The binder covered a patch of acyl-CoA thioester hydrolase where a helix lay beside a stretch of β-strands, with a loop at one edge. The surface combined nonpolar side chains and exposed backbone with a few charged groups.

Target sequence: MTTDPRLPDRVPTLRTQARPADVNMHGDIFGGWIMAQVDIAGGIAAAWRAKGRVATVAVKEFVFKQPVLVGDVLSFFTEIDHVGHTSVTVRVEVYAQRTPSNVEVIKVTEALLTYVAVGEDRRPRPVDQPVERP

Starting minibinder, 66 residues: SSFLEGMDPEEQVRYYFEQAFEFAKREGLRTLRLLAYFLEYQIKKNPEFKEVLEEIKKKVEEAINQ

Here is the predicted structure of the unmutated complex.
């Protein structure tokens, strides 16, 4: 009996496929694309927590664990790490599934990003006081 | 990869972050701002590459302010 590798037992915040780009072992172009996808996933989680628009204000950690290959299906899992007065810090973990010959699950990236809840004037607001409450 | 094997580490860092900058310019302001924050993180993590990373960060910031 063979046990398959597994993703976290929850719904990912974002799932997408790595497209043809200049992805190589040093990862700068790949790093840029993954960084952008991680920010999107973290922003979704932070916006749900803050019930409104957020803006990225810091990258606290960003670890490239394994290379991502063109064609990998990437799943982005988010978890709220910390909620400040106006800020939400989100942990993002990224897993690749590598097909077609073998469905391997590989953890490729781990990151910690901080977002700030913003109001209509784009100024910081308390996370728990969304703008659109009458 | 044989192309990059002929570069010293600073040349490799420059190549990769200049490619990241070209990507960010195509994506727009959000990605440019994100790249600036990522470069701040990288400068702290890899101080031996501070000069090349700060040079690229300056270009990114100039692009943001245009």
């Amino acid at each position: 009996m063979t046990t398959d590798p597994r993703l976290p037992d929850r719904v990912p915040t974002l799932r997408t496929q790595a497209r043809p780009a200049d992805v190589n072992m040093h990862g700068d172009i790949f790093g840029g694309w993954i960084m952008a996808q991680v920010d999107i996933a973290g922003g979704i989680a932070a916006a749900w927590r803050a019930k409104g628009r957020v803006a990225t204000v810091a990258v606290k950690e960003f670890v490239f664990k394994q290379p991502v290959l063109v064609g990998d299906v990437l799943s982005f899992f988010t978890e709220i790490d910390h909620v400040g007065h106006t800020s939400v810090t989100v942990r993002v973990e990224v897993y690749a599934q590598r097909t077609p010959s073998n469905v391997e699950v590989i953890k490729v990236t781990e990151a910690l990003l901080t977002y700030v809840a913003v109001g209509e004037d784009r100024r910081p607001r308390p996370v728990d006081q969304p703008v659109e409450r009458p | 990869s044989s192309f990059l094997e002929g570069m010293d580490p600073e040349e490799q860092v420059r190549y990769y972050f200049e490619q990241a900058f070209e990507f960010a310019k195509r994506e727009g302001l959000r990605t440019l701002r994100l790249l600036a924050y990522f470069l701040e993180y990288q400068i702290k993590k890899n101080p031996e590459f501070k000069e090349v990373l700060e040079e690229i960060k300056k270009k990114v910031e100039e692009a943001i302010n245009q």

All structures were models, and computation rather than experiment decided whether a substitution strengthened, weakened or maintained binding.

The target's helix contributed Gly31, Gly32, Trp33, Met35 and Asp39, its strands Thr56 to Phe64, and its loop Asn24, His26 and Phe30. The binder met the site mostly with its second helix, joined by Phe23 from the first. Every substitution was in the binder, and each mutant was built on and compared with the incumbent, the best design up to that point.

The first mutant combined p.Gln12Leu, p.Tyr15Trp and p.Phe38Glu. Gln12 and Tyr15 had no steady contacts, while Phe38 rested on the target's Met35, Phe62 and Phe64. Predicted binding was reduced, and no reliable pose emerged. Burying a carboxylate among those nonpolar groups was the likeliest cost, though it was not tested alone.

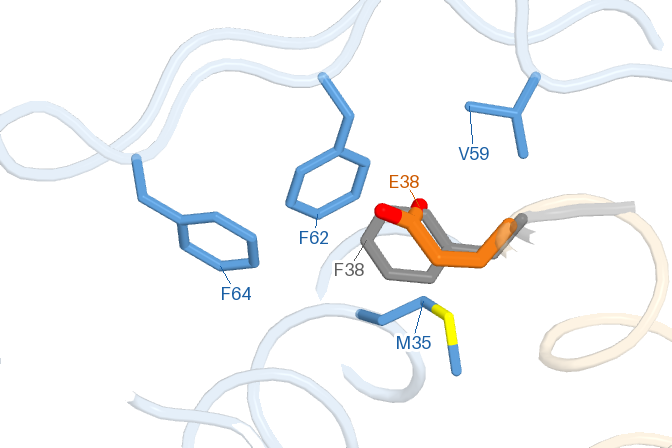
The p.Phe38Glu substitution, laid onto the earlier pose near target Met35, Phe62 and Phe64, with the old side chain gray, the new one orange and target residues blue. These views use one predicted model apiece and draw its polar contacts as dashes; the text follows the consensus of the predictions, so the two can differ.

Next came p.Tyr15Phe, p.Phe17Arg and p.Tyr37Glu. Of the old residues only Tyr37 touched the target consistently, at Val57 and Ala58. This was a poorer predicted binder, with an uncertain placement. Glutamate probably made a bad cover for that nonpolar stretch of strand, although the other substitutions could have contributed.

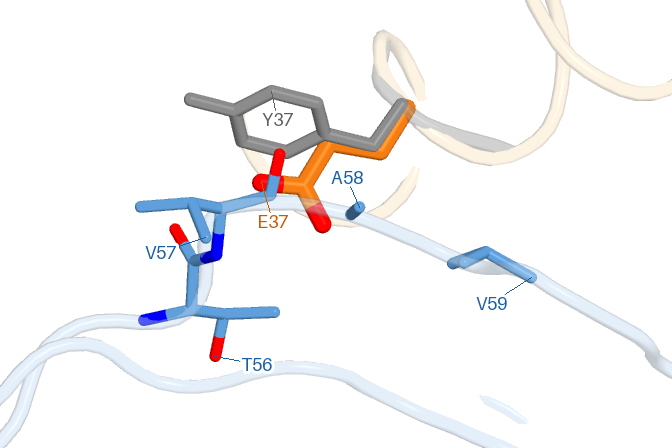
The p.Tyr37Glu substitution, laid onto the earlier pose beside target Thr56 to Val59.

Another mutant carried p.Leu4Met, p.Arg30His and p.Tyr41Arg. Leu4 had no regular partner, Arg30 formed a salt bridge with target Asp39, and Tyr41 lay along target Val59 to Phe62, hydrogen bonding to the Phe62 backbone. The set was predicted to be harmful. The model could not settle on a pose, perhaps because both ends of the second helix's contact face had changed at once.

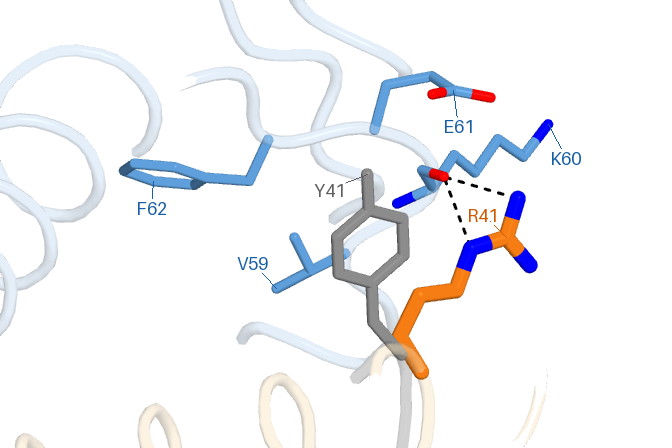
The p.Tyr41Arg substitution beside target Val59, Lys60, Glu61 and Phe62.

On its own, p.Phe38Val shrank the side chain that met target Met35, Phe62 and Phe64. Predicted binding was greatly improved, and this mutant became the incumbent. Val38 kept Met35 and Phe62 and added Val59, while binder Tyr16 now lay against target Gly31 and Phe64, with a hydrogen bond to the Gly31 backbone. A smaller but still nonpolar residue apparently let the binder seat better.

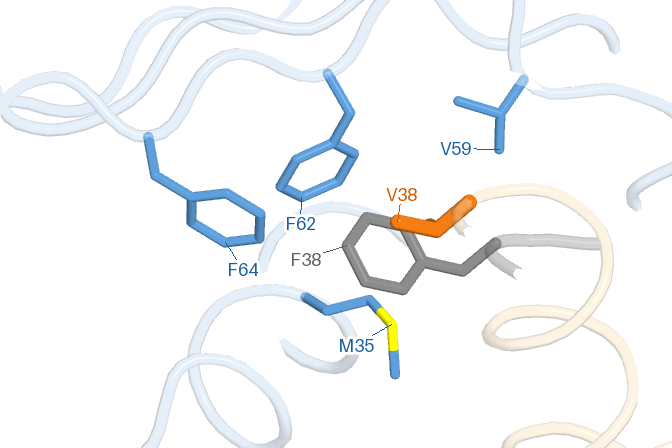
The p.Phe38Val substitution among target Met35, Val59, Phe62 and Phe64.

On that background, p.Leu34Phe, p.Tyr41Gln and p.Gln42Leu were tried together. Leu34 sat against target Met35 and Asp39, Tyr41 covered Lys60 to Phe62, and Gln42 now supplied the hydrogen bond to the Phe62 backbone. The combination was expected to reduce affinity sharply, and it gave no trustworthy pose. Crowding at position 34, the missing tyrosine ring and leucine's lack of a hydrogen-bonding side chain were all plausible causes.

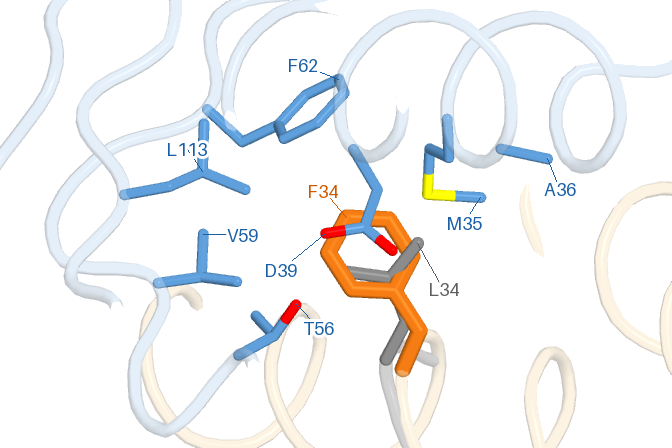
The p.Leu34Phe substitution near target Met35, Asp39, Val59 and Leu113.

The substitutions p.Phe3His, p.Gln19Met and p.Ala20Met lay toward the binder's amino terminus. Phe3 grazed target His26, Gln19 leaned on Phe30, and Ala20 only just reached Gly32. They were predicted to boost binding, and all were carried forward. His3 rested more fully on His26, and Met20 spread over target Gly31, Gly32, Met35 and Phe64, although Met19 only brushed Phe30 and binder Tyr16 lost its hydrogen bond. Methionine filling the space over the glycines was an attractive explanation, but no mutant isolated it.

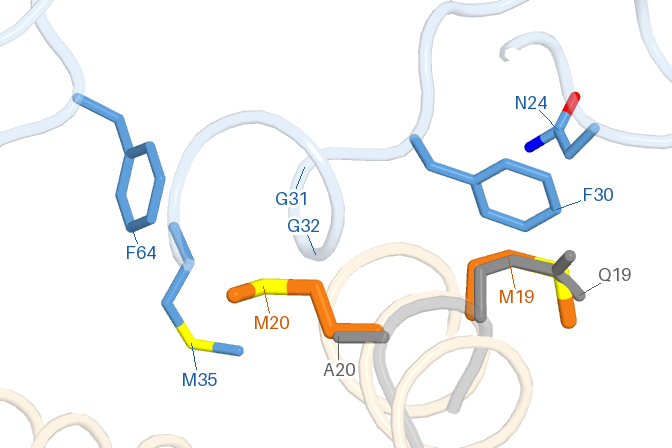
The p.Ala20Met and p.Gln19Met substitutions near target Phe30, Gly31, Gly32, Met35 and Phe64.

The single substitution p.Arg30Asn replaced the salt-bridge partner of target Asp39. Predicted binding was reduced. Asn30 found no lasting contact, which suggested that arginine's reach and positive charge were useful here.

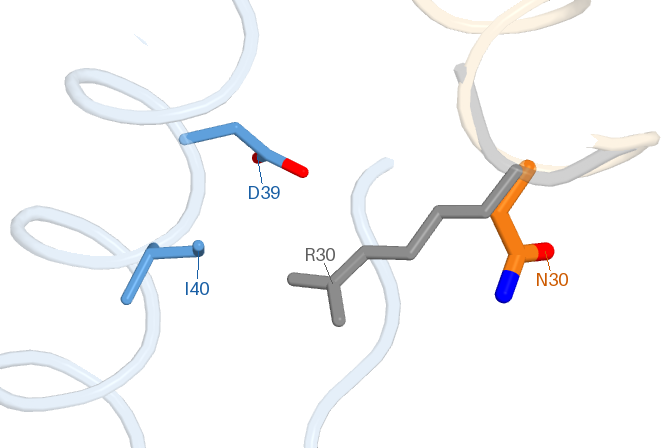
The p.Arg30Asn substitution beside target Asp39 and Ile40.

Then came p.Tyr16Glu, p.Thr31Val and p.Tyr37Leu. Tyr16 lay on target Gly31 and Phe64, Thr31 skimmed Met35, and Tyr37 by now spanned Thr56 to Val59, hydrogen bonding to the Val57 backbone. The mutant was a better predicted binder and took over as the incumbent. Glu16 had no stable contact, Val31 lightly touched target Met35 and Ala36, and Leu37 covered the same strand without the hydrogen bond. The contacts did not explain the gain, but neither tyrosine was evidently essential.

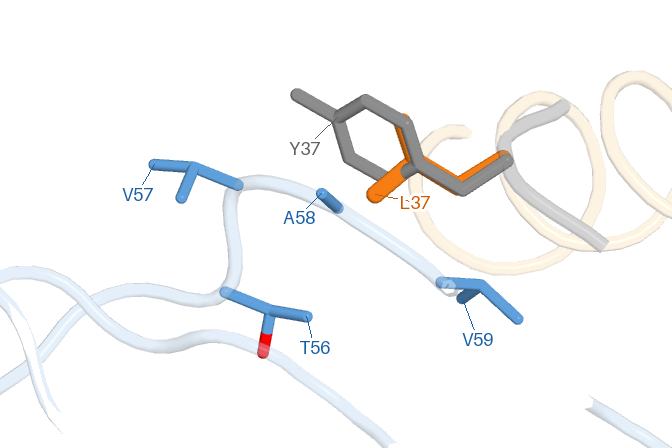
The p.Tyr37Leu substitution against target Thr56, Val57, Ala58 and Val59.

With p.Leu34Tyr, an aromatic ring replaced the leucine on target Met35 and Asp39. This was predicted to be very harmful, and the incumbent stayed. Tyr34 kept both partners, reached target Thr56, Val59 and Leu113, and hydrogen bonded to the Met35 backbone. Meanwhile binder Val38 lost Val59, which Tyr41 picked up. Despite its extra contacts, the ring seemed to disturb a fit that suited leucine.

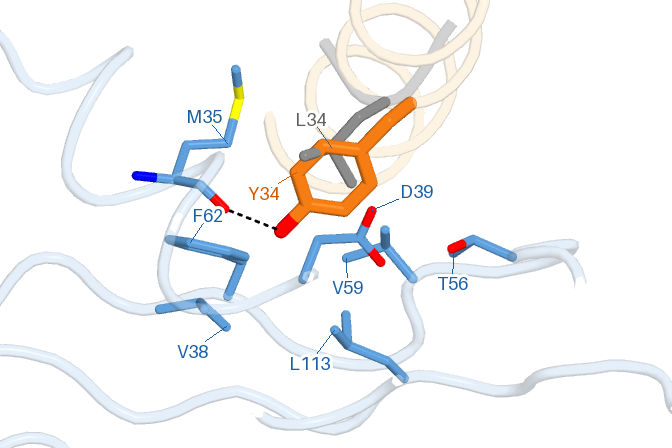
The p.Leu34Tyr substitution among target Met35, Asp39, Thr56, Val59 and Leu113.

In the first helix, p.Phe23Asp removed the ring that lay over target Gly32 and Trp33. It was predicted to diminish binding greatly. Asp23 still touched Gly32 and hydrogen bonded to its backbone, but lost Trp33. A polar bond was probably poor compensation for nonpolar packing against the tryptophan.

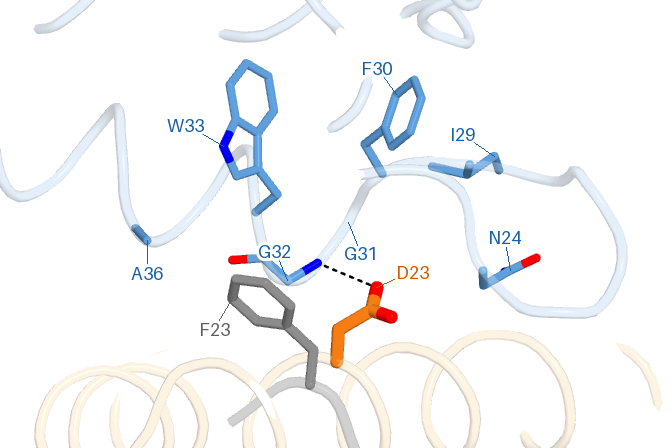
The p.Phe23Asp substitution near target Gly32 and Trp33.

A further mutant joined p.Met20Glu, p.Phe23Tyr and p.Tyr41Arg. Met20 covered target Gly31, Gly32 and Phe64, Phe23 covered Gly32 and Trp33, and Tyr41 covered Lys60 to Phe62. The result was a much poorer predicted binder. Glu20 hydrogen bonded to the backbone of both glycines but left Phe64. Tyr23 kept the old packing and added target Phe30 and a hydrogen bond to Asp22. Arg41 traded its packing for a salt bridge with target Glu61, and binder Arg30 gained contacts with Ala36 and Ile40. The new polar interactions presumably failed to repay the cost of shedding water and losing nonpolar contact.

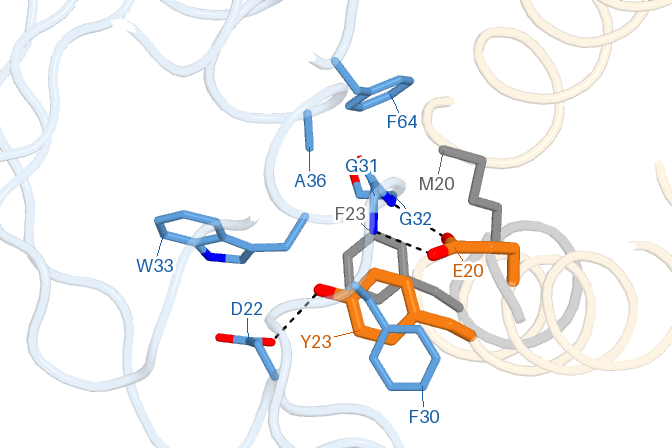
The p.Met20Glu and p.Phe23Tyr substitutions near target Asp22, Phe30, Gly31, Gly32, Trp33 and Phe64.

The substitution p.Leu34Lys put a positive charge where leucine met target Met35 and Asp39. Predicted binding was strongly reduced. Lys34 formed a salt bridge with Asp39 but let go of Met35, while binder Tyr15 and Phe23 picked up target Asn24 and Phe30, respectively. A snug nonpolar fit against the methionine seemed worth more than another charge pair.

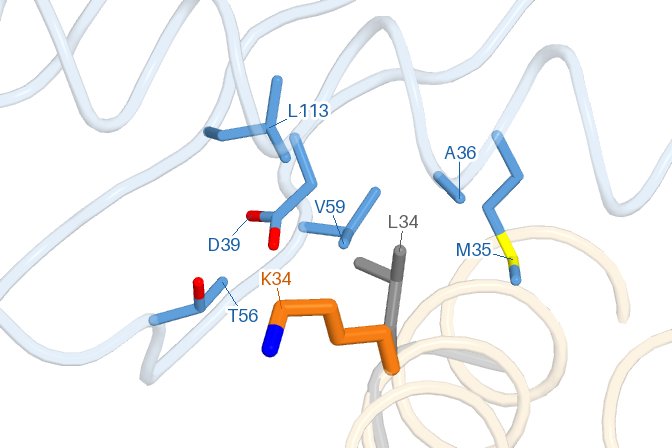
The p.Leu34Lys substitution beside target Met35 and Asp39.

The next set was p.Ser1Gly, p.Met19Leu and p.Leu37Met. Ser1 brushed target His26 and Asp28, Met19 now rested on Phe30, and Leu37 ran along Thr56 to Val59. Predicted binding was essentially unchanged, so the incumbent was retained. Gly1 lost its slight contacts, Leu19 touched target Asn24 as well as Phe30, and Met37 kept leucine's partners. Positions 19 and 37 appeared to accept either of these similarly sized nonpolar residues.

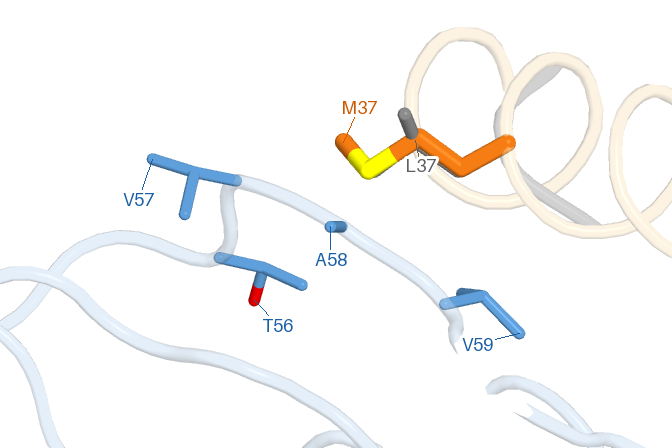
The p.Leu37Met substitution along target Thr56 to Val59.

In another mutant, p.Tyr15Leu accompanied p.Arg30Lys and p.Leu34Arg. Tyr15 skimmed target Asn24 and His26, Arg30 paired with Asp39, and Leu34 touched Met35 and Asp39. These substitutions were expected to reduce affinity severely, and no dependable pose was found. A charge at position 34 was the natural suspect, given the earlier lysine there, so whether lysine could serve at position 30 remained open.

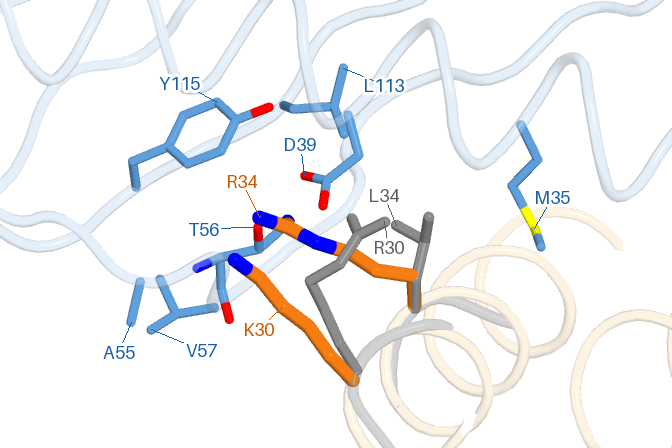
The p.Leu34Arg and p.Arg30Lys substitutions, laid onto the earlier pose near target Met35 and Asp39.

The trio p.Arg30Glu, p.Leu34Ala and p.Leu35Ile altered the salt bridge to target Asp39 and both leucines touching target Met35. Predicted binding was heavily reduced, and the binder's position could not be established. Glutamate would be expected to repel Asp39 and alanine to leave a gap, but their shares could not be separated.

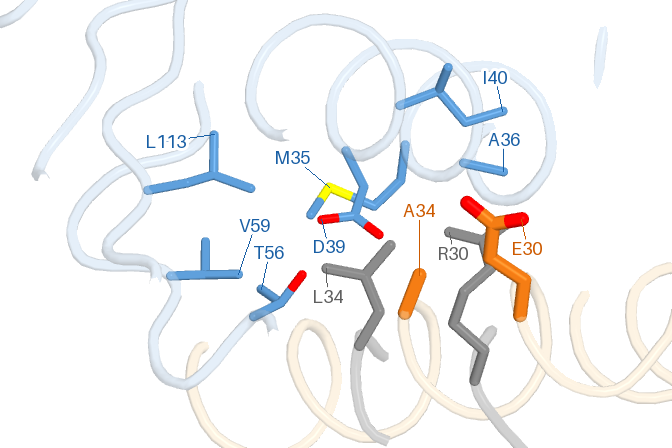
The p.Leu34Ala and p.Arg30Glu substitutions near target Met35, Asp39 and Ile40.

Along the same helix, p.Arg30Phe, p.Leu37Met and p.Tyr41Asp replaced the residues facing target Asp39, Thr56 to Val59, and Lys60 to Phe62, respectively. This was a far poorer predicted binder. Phe30 of the binder touched Asp39 without pairing with its charge, and Met37 preserved the strand contacts. Asp41 met target Lys60 and hydrogen bonded to the Glu61 backbone, but lost Phe62. Since Met37 had been tolerated before, positions 30 and 41 were the likelier sources of the loss.

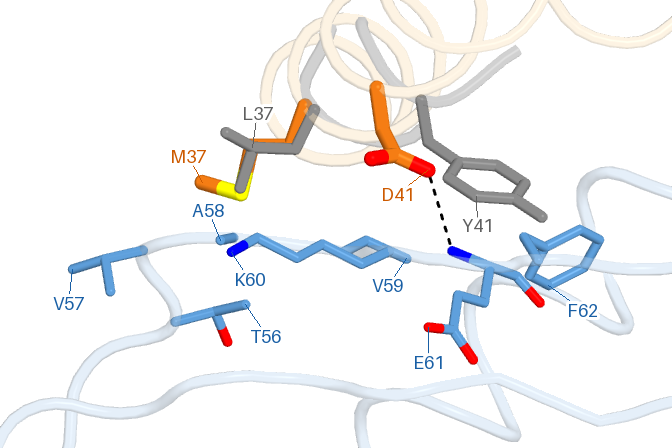
The p.Leu37Met and p.Tyr41Asp substitutions along target Thr56 to Phe62.

With p.Val31Ile, a side chain that only grazed target Met35 and Ala36 grew by one carbon. The substitution was predicted to be harmless but no improvement, and it was not kept. Ile31 settled against Ala36, a contact that was probably too peripheral to matter.

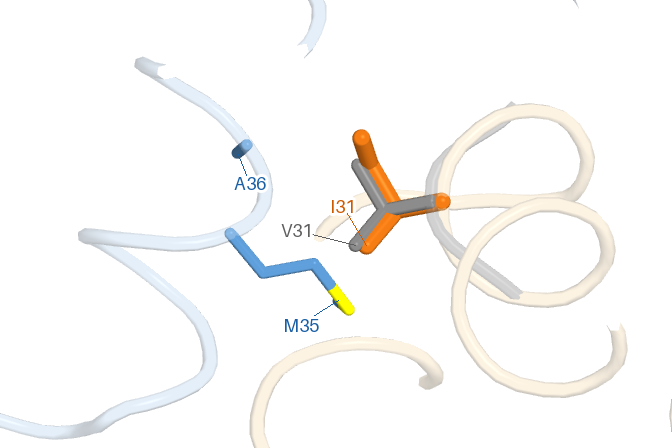
The p.Val31Ile substitution beside target Met35 and Ala36.

The substitutions p.Arg26Leu, p.Tyr41Lys and p.Gln42Phe were also made together. Arg26 lightly touched target Phe30, Tyr41 lay over Lys60 to Phe62, and Gln42 hydrogen bonded to the Phe62 backbone. They were predicted to diminish binding markedly. Leu26 and Phe42 had no persistent contacts, and Lys41 held only target Lys60, through packing and a backbone hydrogen bond. Binder Met19 also lost target Phe30, which Phe23 gained. Losing the hold on Phe62 from both positions 41 and 42 offered a plausible reason.

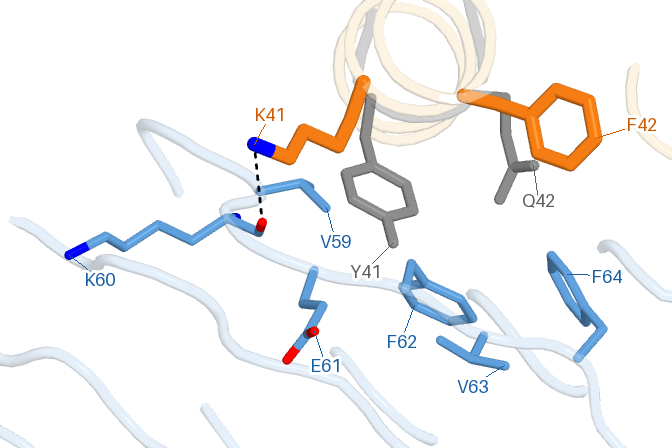
The p.Tyr41Lys and p.Gln42Phe substitutions beside target Lys60, Glu61 and Phe62.

The best design overall was therefore the incumbent that accumulated p.Phe38Val, then p.Phe3His, p.Gln19Met and p.Ala20Met, then p.Tyr16Glu, p.Thr31Val and p.Tyr37Leu. It was a far better predicted binder than the start, with a confidently modelled interface.

Final sequence: SSHLEGMDPEEQVRYEFEMMFEFAKREGLRVLRLLALVLEYQIKKNPEFKEVLEEIKKKVEEAINQ

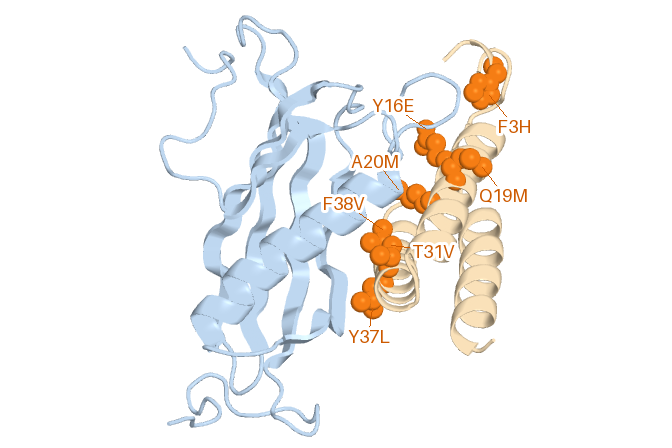
The whole final complex, with the target pale blue, the binder pale orange and side chains that differ from the start as orange spheres.

Against this target, the predictions favored well-fitted nonpolar side chains around its Met35 and the neighboring strand. Single substitutions gave the firmest evidence: valine rather than phenylalanine at binder position 38, leucine rather than tyrosine or lysine at 34, phenylalanine at 23 over target Gly32 and Trp33, and arginine at 30 to pair with target Asp39.

Evidence from combined substitutions favored methionine at binder position 20 over the target's glycines and Phe64, and leucine or methionine at 19 and 37. It also supported keeping Tyr41 along target Lys60 to Phe62, Gln42 for the backbone hydrogen bond, and, more weakly, Leu35 against Met35. The things to avoid were bulky rings at 34 and 38, loss of the arginine at 30, and charged residues in place of nonpolar packing, even when they offered a new hydrogen bond or salt bridge.